Client: The target is the bacterial tRNA threonylcarbamoyladenosine biosynthesis protein TsaE: MKKQTIITNSAQETIEFAKIFAGDLKPGLVLCLEGQLGSGKTTFVKGLAEGLGLKHPEQVKSPTFVLMHIYKAKTPLYHFDCYRLNSREELENIGFQDFVNDPHAISCVEWAEKAGDLIPEDARCIHFEILDATRRQIAIS

The starting minibinder is: MREFVLEKYGGYMRVYEKDNPYSIVIFLPKYLTREQLFEAVKDEFDLDDEDAEELVERFFEVLRR

Backbone model:
């Protein structure tokens, strides 16, 4: 997974970038998605899921009350959203470490700072920034 | 007729569609109000109002076990 920074001009461009980007990912990788609400994080996850072979990528949605989605792509995608996380214990109770250490799946963690040291040290970060109404900056560290 | 599996999982309920290999699996907090739960399951599984209400009733039935 190489470092890069790109600018997308629409949600469709973000999806297409993420779909191609998924081809560079190895199972077992953990991605921390950083950025404000509306910065394209969930749109990016939709593209990842599609690139990993999810049959119905429309299933990818911003979780309002859901801590975790499992998308049954060819490479399983574990999608966590820690926005509403009240304590580290909530992650431990669902077996978070078992999911993020699964060598056969890829994990994406939104709002990962709330998970603290439960995030693996070798996790990679992707930063999303809103440039204007249609443009987003995606920086893969 | 869509059937769902609901399983207690710590402070969460794990929910997915039975016999659908492509179903998403979601983890919903046990503390949701009825209204929050209705909106969540309706949106997550693209359910109409009747099917969403049925799943909500199943959720509370499983919590009572």
């Amino acid at each position: 997974m190489k470092k890069q920074t790109i600018i997308t001009n629409s949600a469709q461009e973000t999806i297409e970038f993420a779909k191609i980007f998924a081809g560079d990912l190895k199972p077992g990788l953990v991605l921390c998605l950083e950025g404000q609400l509306g910065s394209g994080k969930t749109t990016f996850v939709k593209g990842l899921a599609e690139g990993l072979g999810l049959k119905h990528p429309e299933q990818v949605k911003s979780p309002t009350f859901v801590l975790m989605h499992i998308y049954k792509a060819k490479t399983p995608l574990y999608h966590f959203d820690c926005y509403r996380l009240n304590s580290r214990e909530e992650l431990e109770n669902i077996g978070f470490q078992d999911f993020v250490n699964d060598p056969h799946a890829i994990s994406c963690v939104e709002w990962a700072e709330k998970a603290g040291d439960l995030i693996p040290e070798d996790a990679r970060c992707i930063h999303f920034e809103i440039l204007d109404a249609t443009r987003r900056q995606i920086a893969i560290s | 007729m869509r059937e769902f599996v609901l399983e207690k999982y710590g402070g969460y309920m794990r929910v997915y569609e039975k016999d659908n290999p492509y179903s998403i699996v979601i983890f919903l907090p046990k503390y949701l109000t009825r209204e929050q739960l209705f909106e969540a399951v309706k949106d997550e599984f693209d359910l109409d109002d009747e099917d969403a209400e049925e799943l909500v009733e199943r959720f509370f039935e499983v919590l009572r076990r």

What is the site like?

Consultant: The binder's third strand pairs with the target's strand from Leu67 to Tyr71. Nearby, the target offers nonpolar Phe65, Val66 and Ile94, and charged Lys55, Lys61, Lys72 and Glu90. All structures and outcomes here are computed predictions, not laboratory measurements.

Client: The first step is Y16E, in the binder's second strand. What happens?

Consultant: The modelled interaction gets much stronger. Tyr16 has no steady contact, whereas Glu16 forms a salt bridge with target Lys72, the likely source of the gain. Binder Phe27 also trades target Ile70 for Phe99. This becomes the running best, on which subsequent mutations are made.

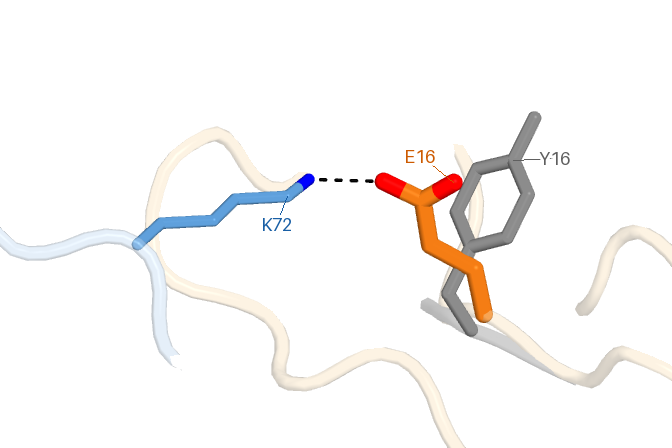
Y16E beside target Lys72, with the old side chain gray, the new one orange and target residues blue. Here and below, any dashes link polar atoms that lie close in one sampled model; only those that persist from model to model count as bonds in the text.

Client: What about P21Q, in a binder loop?

Consultant: It is a far poorer predicted binder. Both residues only graze target Lys72, yet the pose shifts and binder Tyr12 loses its hydrogen bond to target Glu90. Proline's rigid ring may hold the loop in shape.

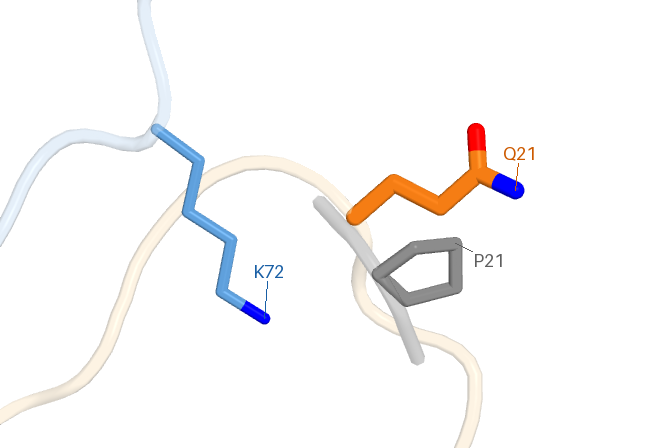
P21Q with target Lys72.

Client: And F27Y, on the pairing strand?

Consultant: The modelled interface is essentially unchanged. Either ring rests against target Met68, Ile94 and Phe99, and the backbone bonds to Leu67 and Met68 persist. The hydroxyl adds no apparent benefit, so Phe27 stays.

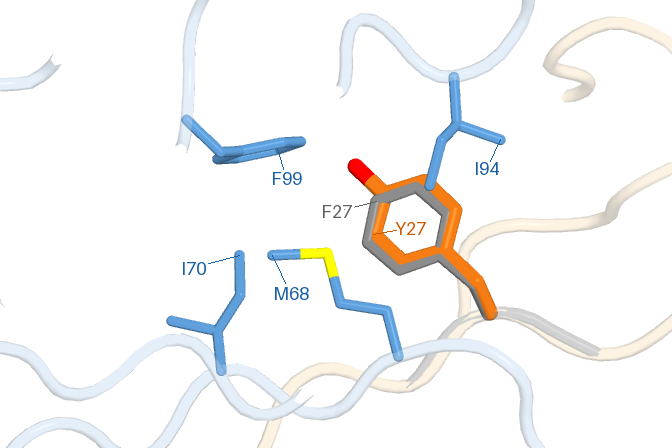
F27Y among target Met68, Ile70, Ile94 and Phe99.

Client: How does G10T+S23R+E44S fare?

Consultant: It is predicted to destabilize the complex greatly. In the binder's first helix, Ser44 gives up Glu44's hydrogen bond to target His69 and its packing against Val66. Binder Arg23 gains a bond to the target's Gln59 backbone, Thr10 remains peripheral, and the pose shifts. No single mutation can be blamed.

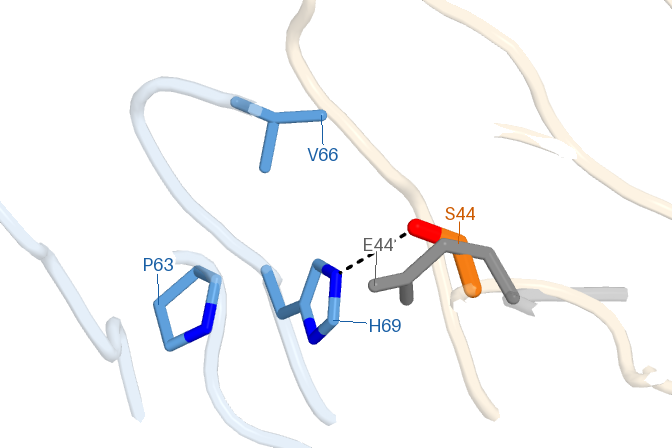
E44S near target Val66 and His69.

Client: What does S23H+D43A+E44Q do?

Consultant: The modelled interaction gets much weaker. Binder Gln44 keeps the bond to target His69 and His23 meets Lys72, but Ala43 lacks Asp43's backbone hydrogen bond to Lys61. Removing two negative charges near that lysine may contribute.

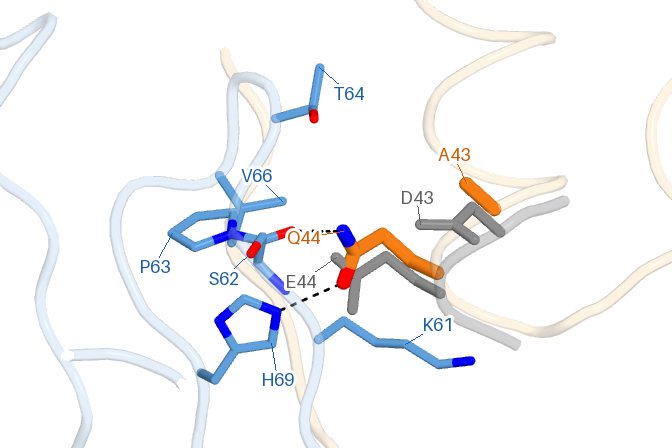
E44Q and D43A with target Lys61, Ser62 and His69.

Client: Next, V25L+L32Q+D46Q?

Consultant: The modelled interface deteriorates sharply, with no reliable pose to inspect. In the running best, binder Val25 pairs with target Ile70, Leu32 lies against Phe65, and Asp46 forms a salt bridge with Lys61. Glutamines offer neither that nonpolar surface nor that charge, but the individual effects are unknown.

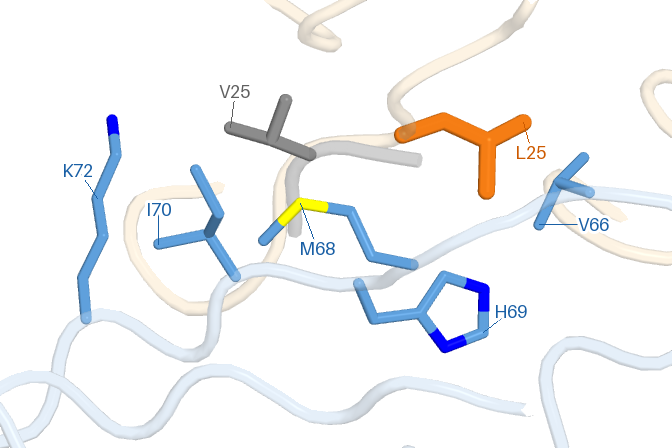
V25L near target His69 and Ile70.

Client: And Y12W+L28Q+D46P?

Consultant: This is a much poorer predicted binder, with no trustworthy placement. The mutations remove binder Tyr12's hydroxyl near target Glu90, Leu28's nonpolar chain against Phe65 and Val66, and Asp46's charge beside Lys61. Any of these could matter.

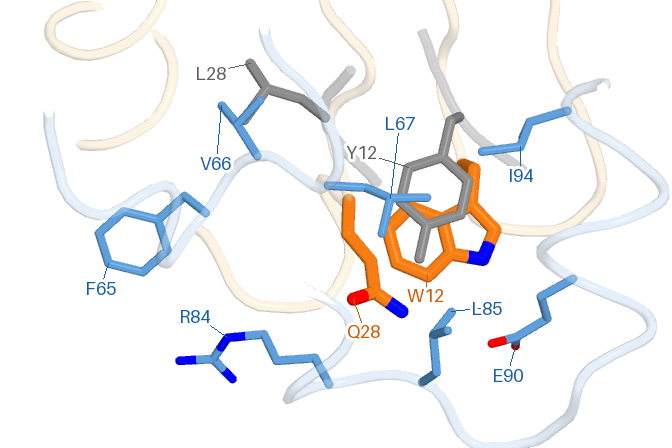
Y12W and L28Q with target Phe65, Val66, Glu90 and Ile94.

Client: What comes of Y9L+Y31E+E44F?

Consultant: The modelled interaction weakens greatly. Binder Leu9 loses Tyr9's contact with target Ile94, and Glu31 makes no steady contact where Tyr31 made little. Phe44 lies against target Lys61, Val66 and His69 but cannot hydrogen bond like glutamate. Binder Asp46's salt bridge also goes, so the added packing seems not to compensate.

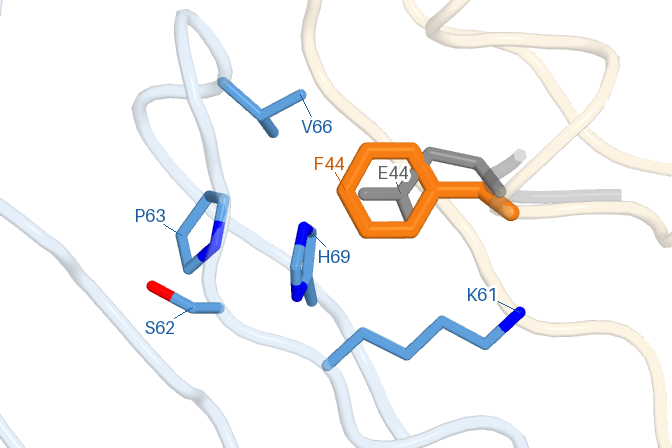
E44F beside target Lys61, Val66 and His69.

Client: How about I24L+A40T+D43H?

Consultant: It is predicted to stabilize the complex and becomes the running best. Just before the pairing strand, binder Leu24 keeps Ile24's contact with target Tyr71 and swaps Gln59 for His69. In the helix, Thr40 brushes the target where Ala40 had no steady contact. His43 replaces Asp43's bond to target Lys61 with packing there and a bond to the Ser62 backbone. The fit may be closer, though the credit can't be divided.

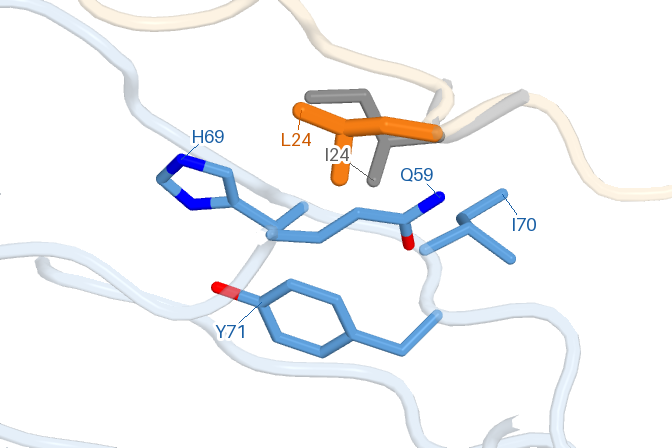
I24L with target Gln59, His69 and Tyr71.

Client: What follows from Y12D+I26V+E44R?

Consultant: The modelled interface deteriorates badly. Binder Asp12 retains only target Ile94, losing Tyr12's contacts with Leu67 and Glu90, whose charge may repel it. Val26 keeps Ile26's partners, while Arg44 still bonds to target His69 but loses Thr64 and Val66. Part of the strand pairing disappears too.

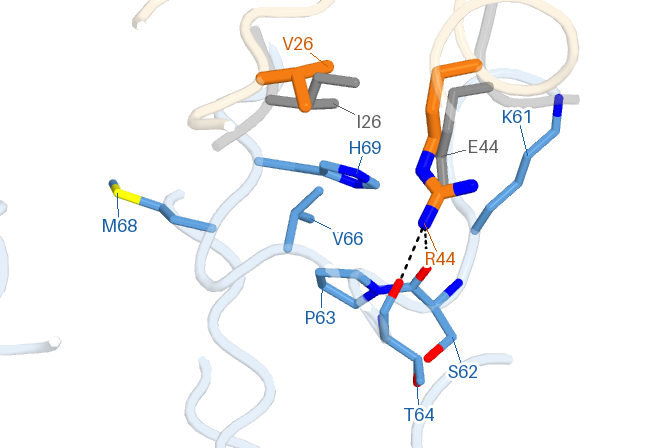
E44R and I26V near target Thr64, Val66 and His69.

Client: And P21E?

Consultant: It is predicted to destabilize the complex severely. Binder Glu21 only skims target Lys55 and His56, where proline skimmed Lys72, and binder Tyr22 loses Lys55. Contacts explain little here, but as with glutamine, lost loop rigidity is plausible.

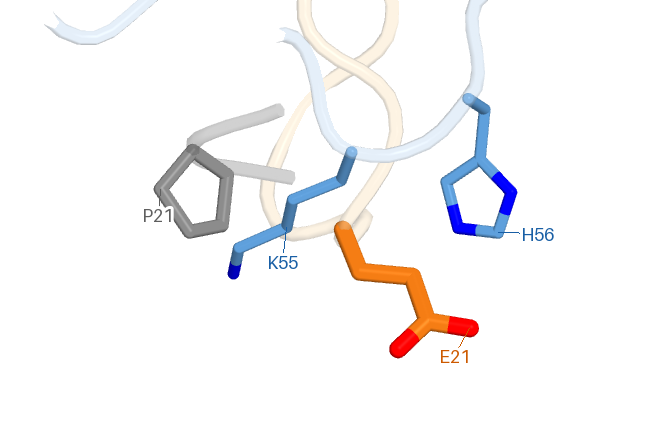
P21E near target Lys55 and His56, with the old binder laid onto the new pose.

Client: What about Y12W+I26Q+F27L?

Consultant: The modelled interaction is far weaker, and no dependable pose emerges. Binder Tyr12 and Phe27 normally share target Ile94, while Ile26 covers Val66 and His69. Altering all three probably disrupts the nonpolar center of the interface.

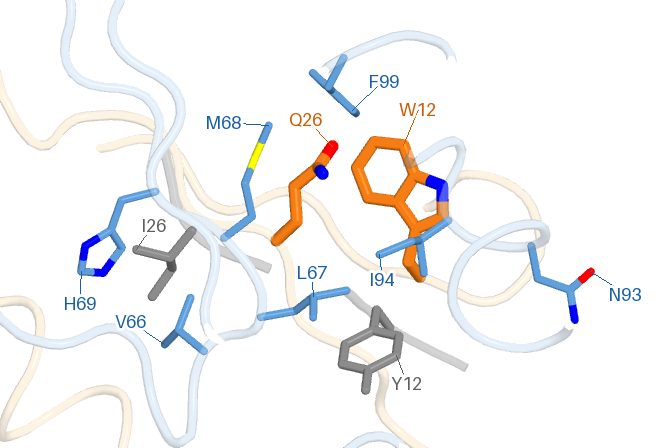
Y12W and I26Q with target Val66, His69 and Ile94.

Client: How does L32F do, in the loop after the pairing strand?

Consultant: It makes a much poorer predicted binder. Leu32 sits against target Phe65, but the larger Phe32 hardly reaches it, and binder Tyr12 loses target Glu90. Shape seems to matter more than size here.

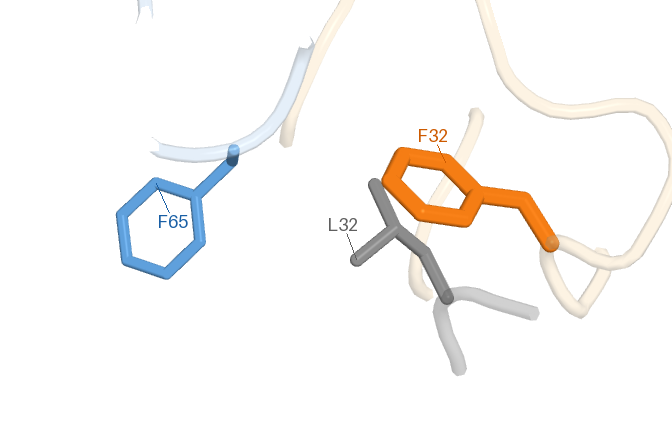
L32F beside target Phe65.

Client: And E16A+P29G+L32I?

Consultant: The modelled interface deteriorates greatly, leaving the pose uncertain. Binder Ala16 cannot form the salt bridge to target Lys72, and Pro29 and Leu32, which both contact target Phe65, are replaced. Glycine may also loosen the strand's end.

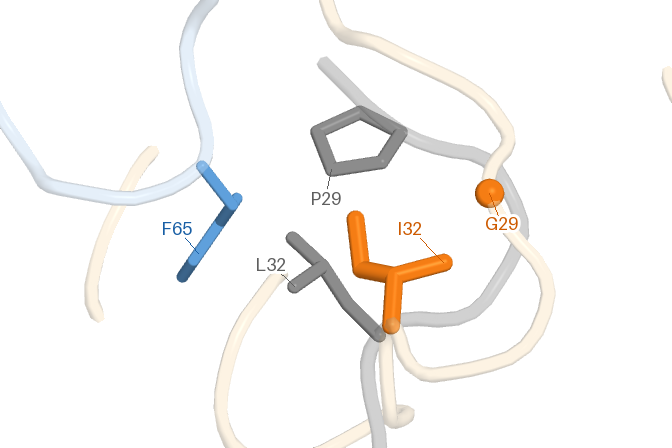
L32I and P29G around target Phe65.

Client: What does I26Q do alone?

Consultant: It is predicted to destabilize the complex drastically, with no credible pose. Branched, nonpolar Ile26 suits a strand and covers target Val66 and His69, whereas a polar amide probably fits poorly there. This mutation alone could account for the outcome of Y12W+I26Q+F27L.

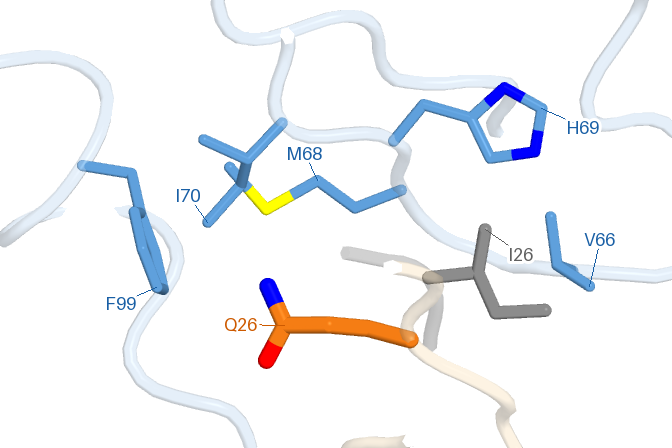
I26Q with target Val66 and His69.

Client: What happens with Y9V+Y22D+L24V?

Consultant: The modelled interaction gets stronger, and all three are kept. Binder Asp22 turns Tyr22's packing against target Lys55 into a salt bridge, preserving the backbone bond to Gln59. Val9 still touches target Ile94, Val24 keeps His69 and Tyr71, and Phe27 regains Ile70. The charge pair is a plausible cause, but no variant isolates it.

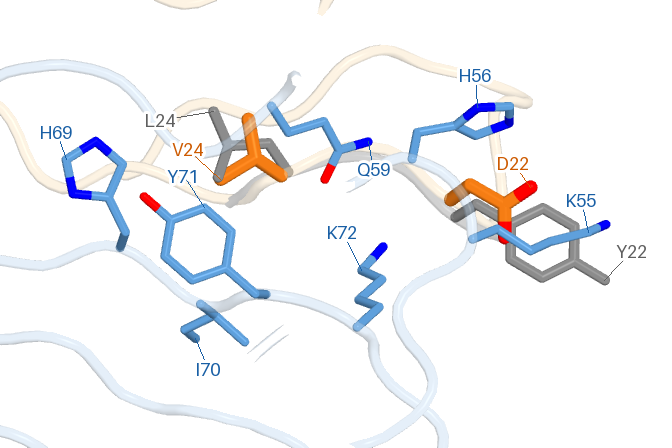
Y22D and L24V with target Lys55, Gln59, His69 and Tyr71.

Client: Which design is best overall?

Consultant: That one, a far better predicted binder than the start, with a confidently modelled interface. It carries Y9V+Y16E+Y22D+I24V+A40T+D43H: MREFVLEKVGGYMRVEEKDNPDSVVIFLPKYLTREQLFETVKHEFDLDDEDAEELVERFFEVLRR

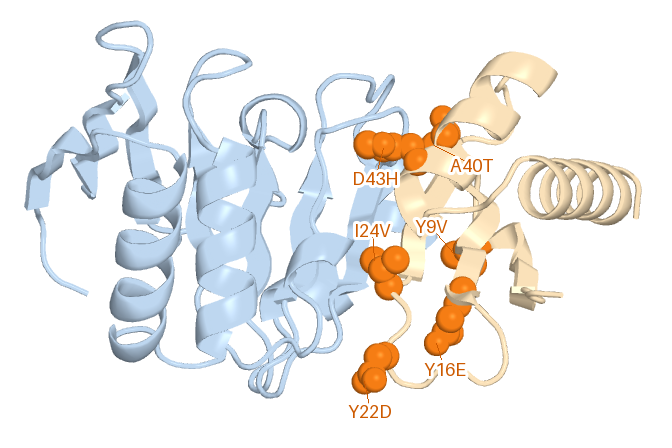
The final complex, target pale blue and binder pale orange, with side chains that differ from the start as orange spheres.

Client: So what does this target want?

Consultant: The predictions favor a binder strand paired with target Leu67 to Ile70 and lined with nonpolar side chains. That means Val25, Ile26 over target Val66 and His69, and phenylalanine or tyrosine at binder position 27, against target Met68, Ile94 and Phe99. Binder Pro29 and Leu32 cover target Phe65.

Around that center, they favor acids facing the target's lysines: Glu16 to Lys72 has the clearest support, joined by Asp22 to Lys55 and Asp46 to Lys61. Binder Tyr12 and Glu44 combine packing with hydrogen bonds to target Glu90 and His69 respectively, and look worth keeping, though they were only changed alongside other mutations.

The predictions argue against a polar side chain like glutamine at binder position 26, phenylalanine at 32, and replacing Pro21, which seems to matter despite making so little contact.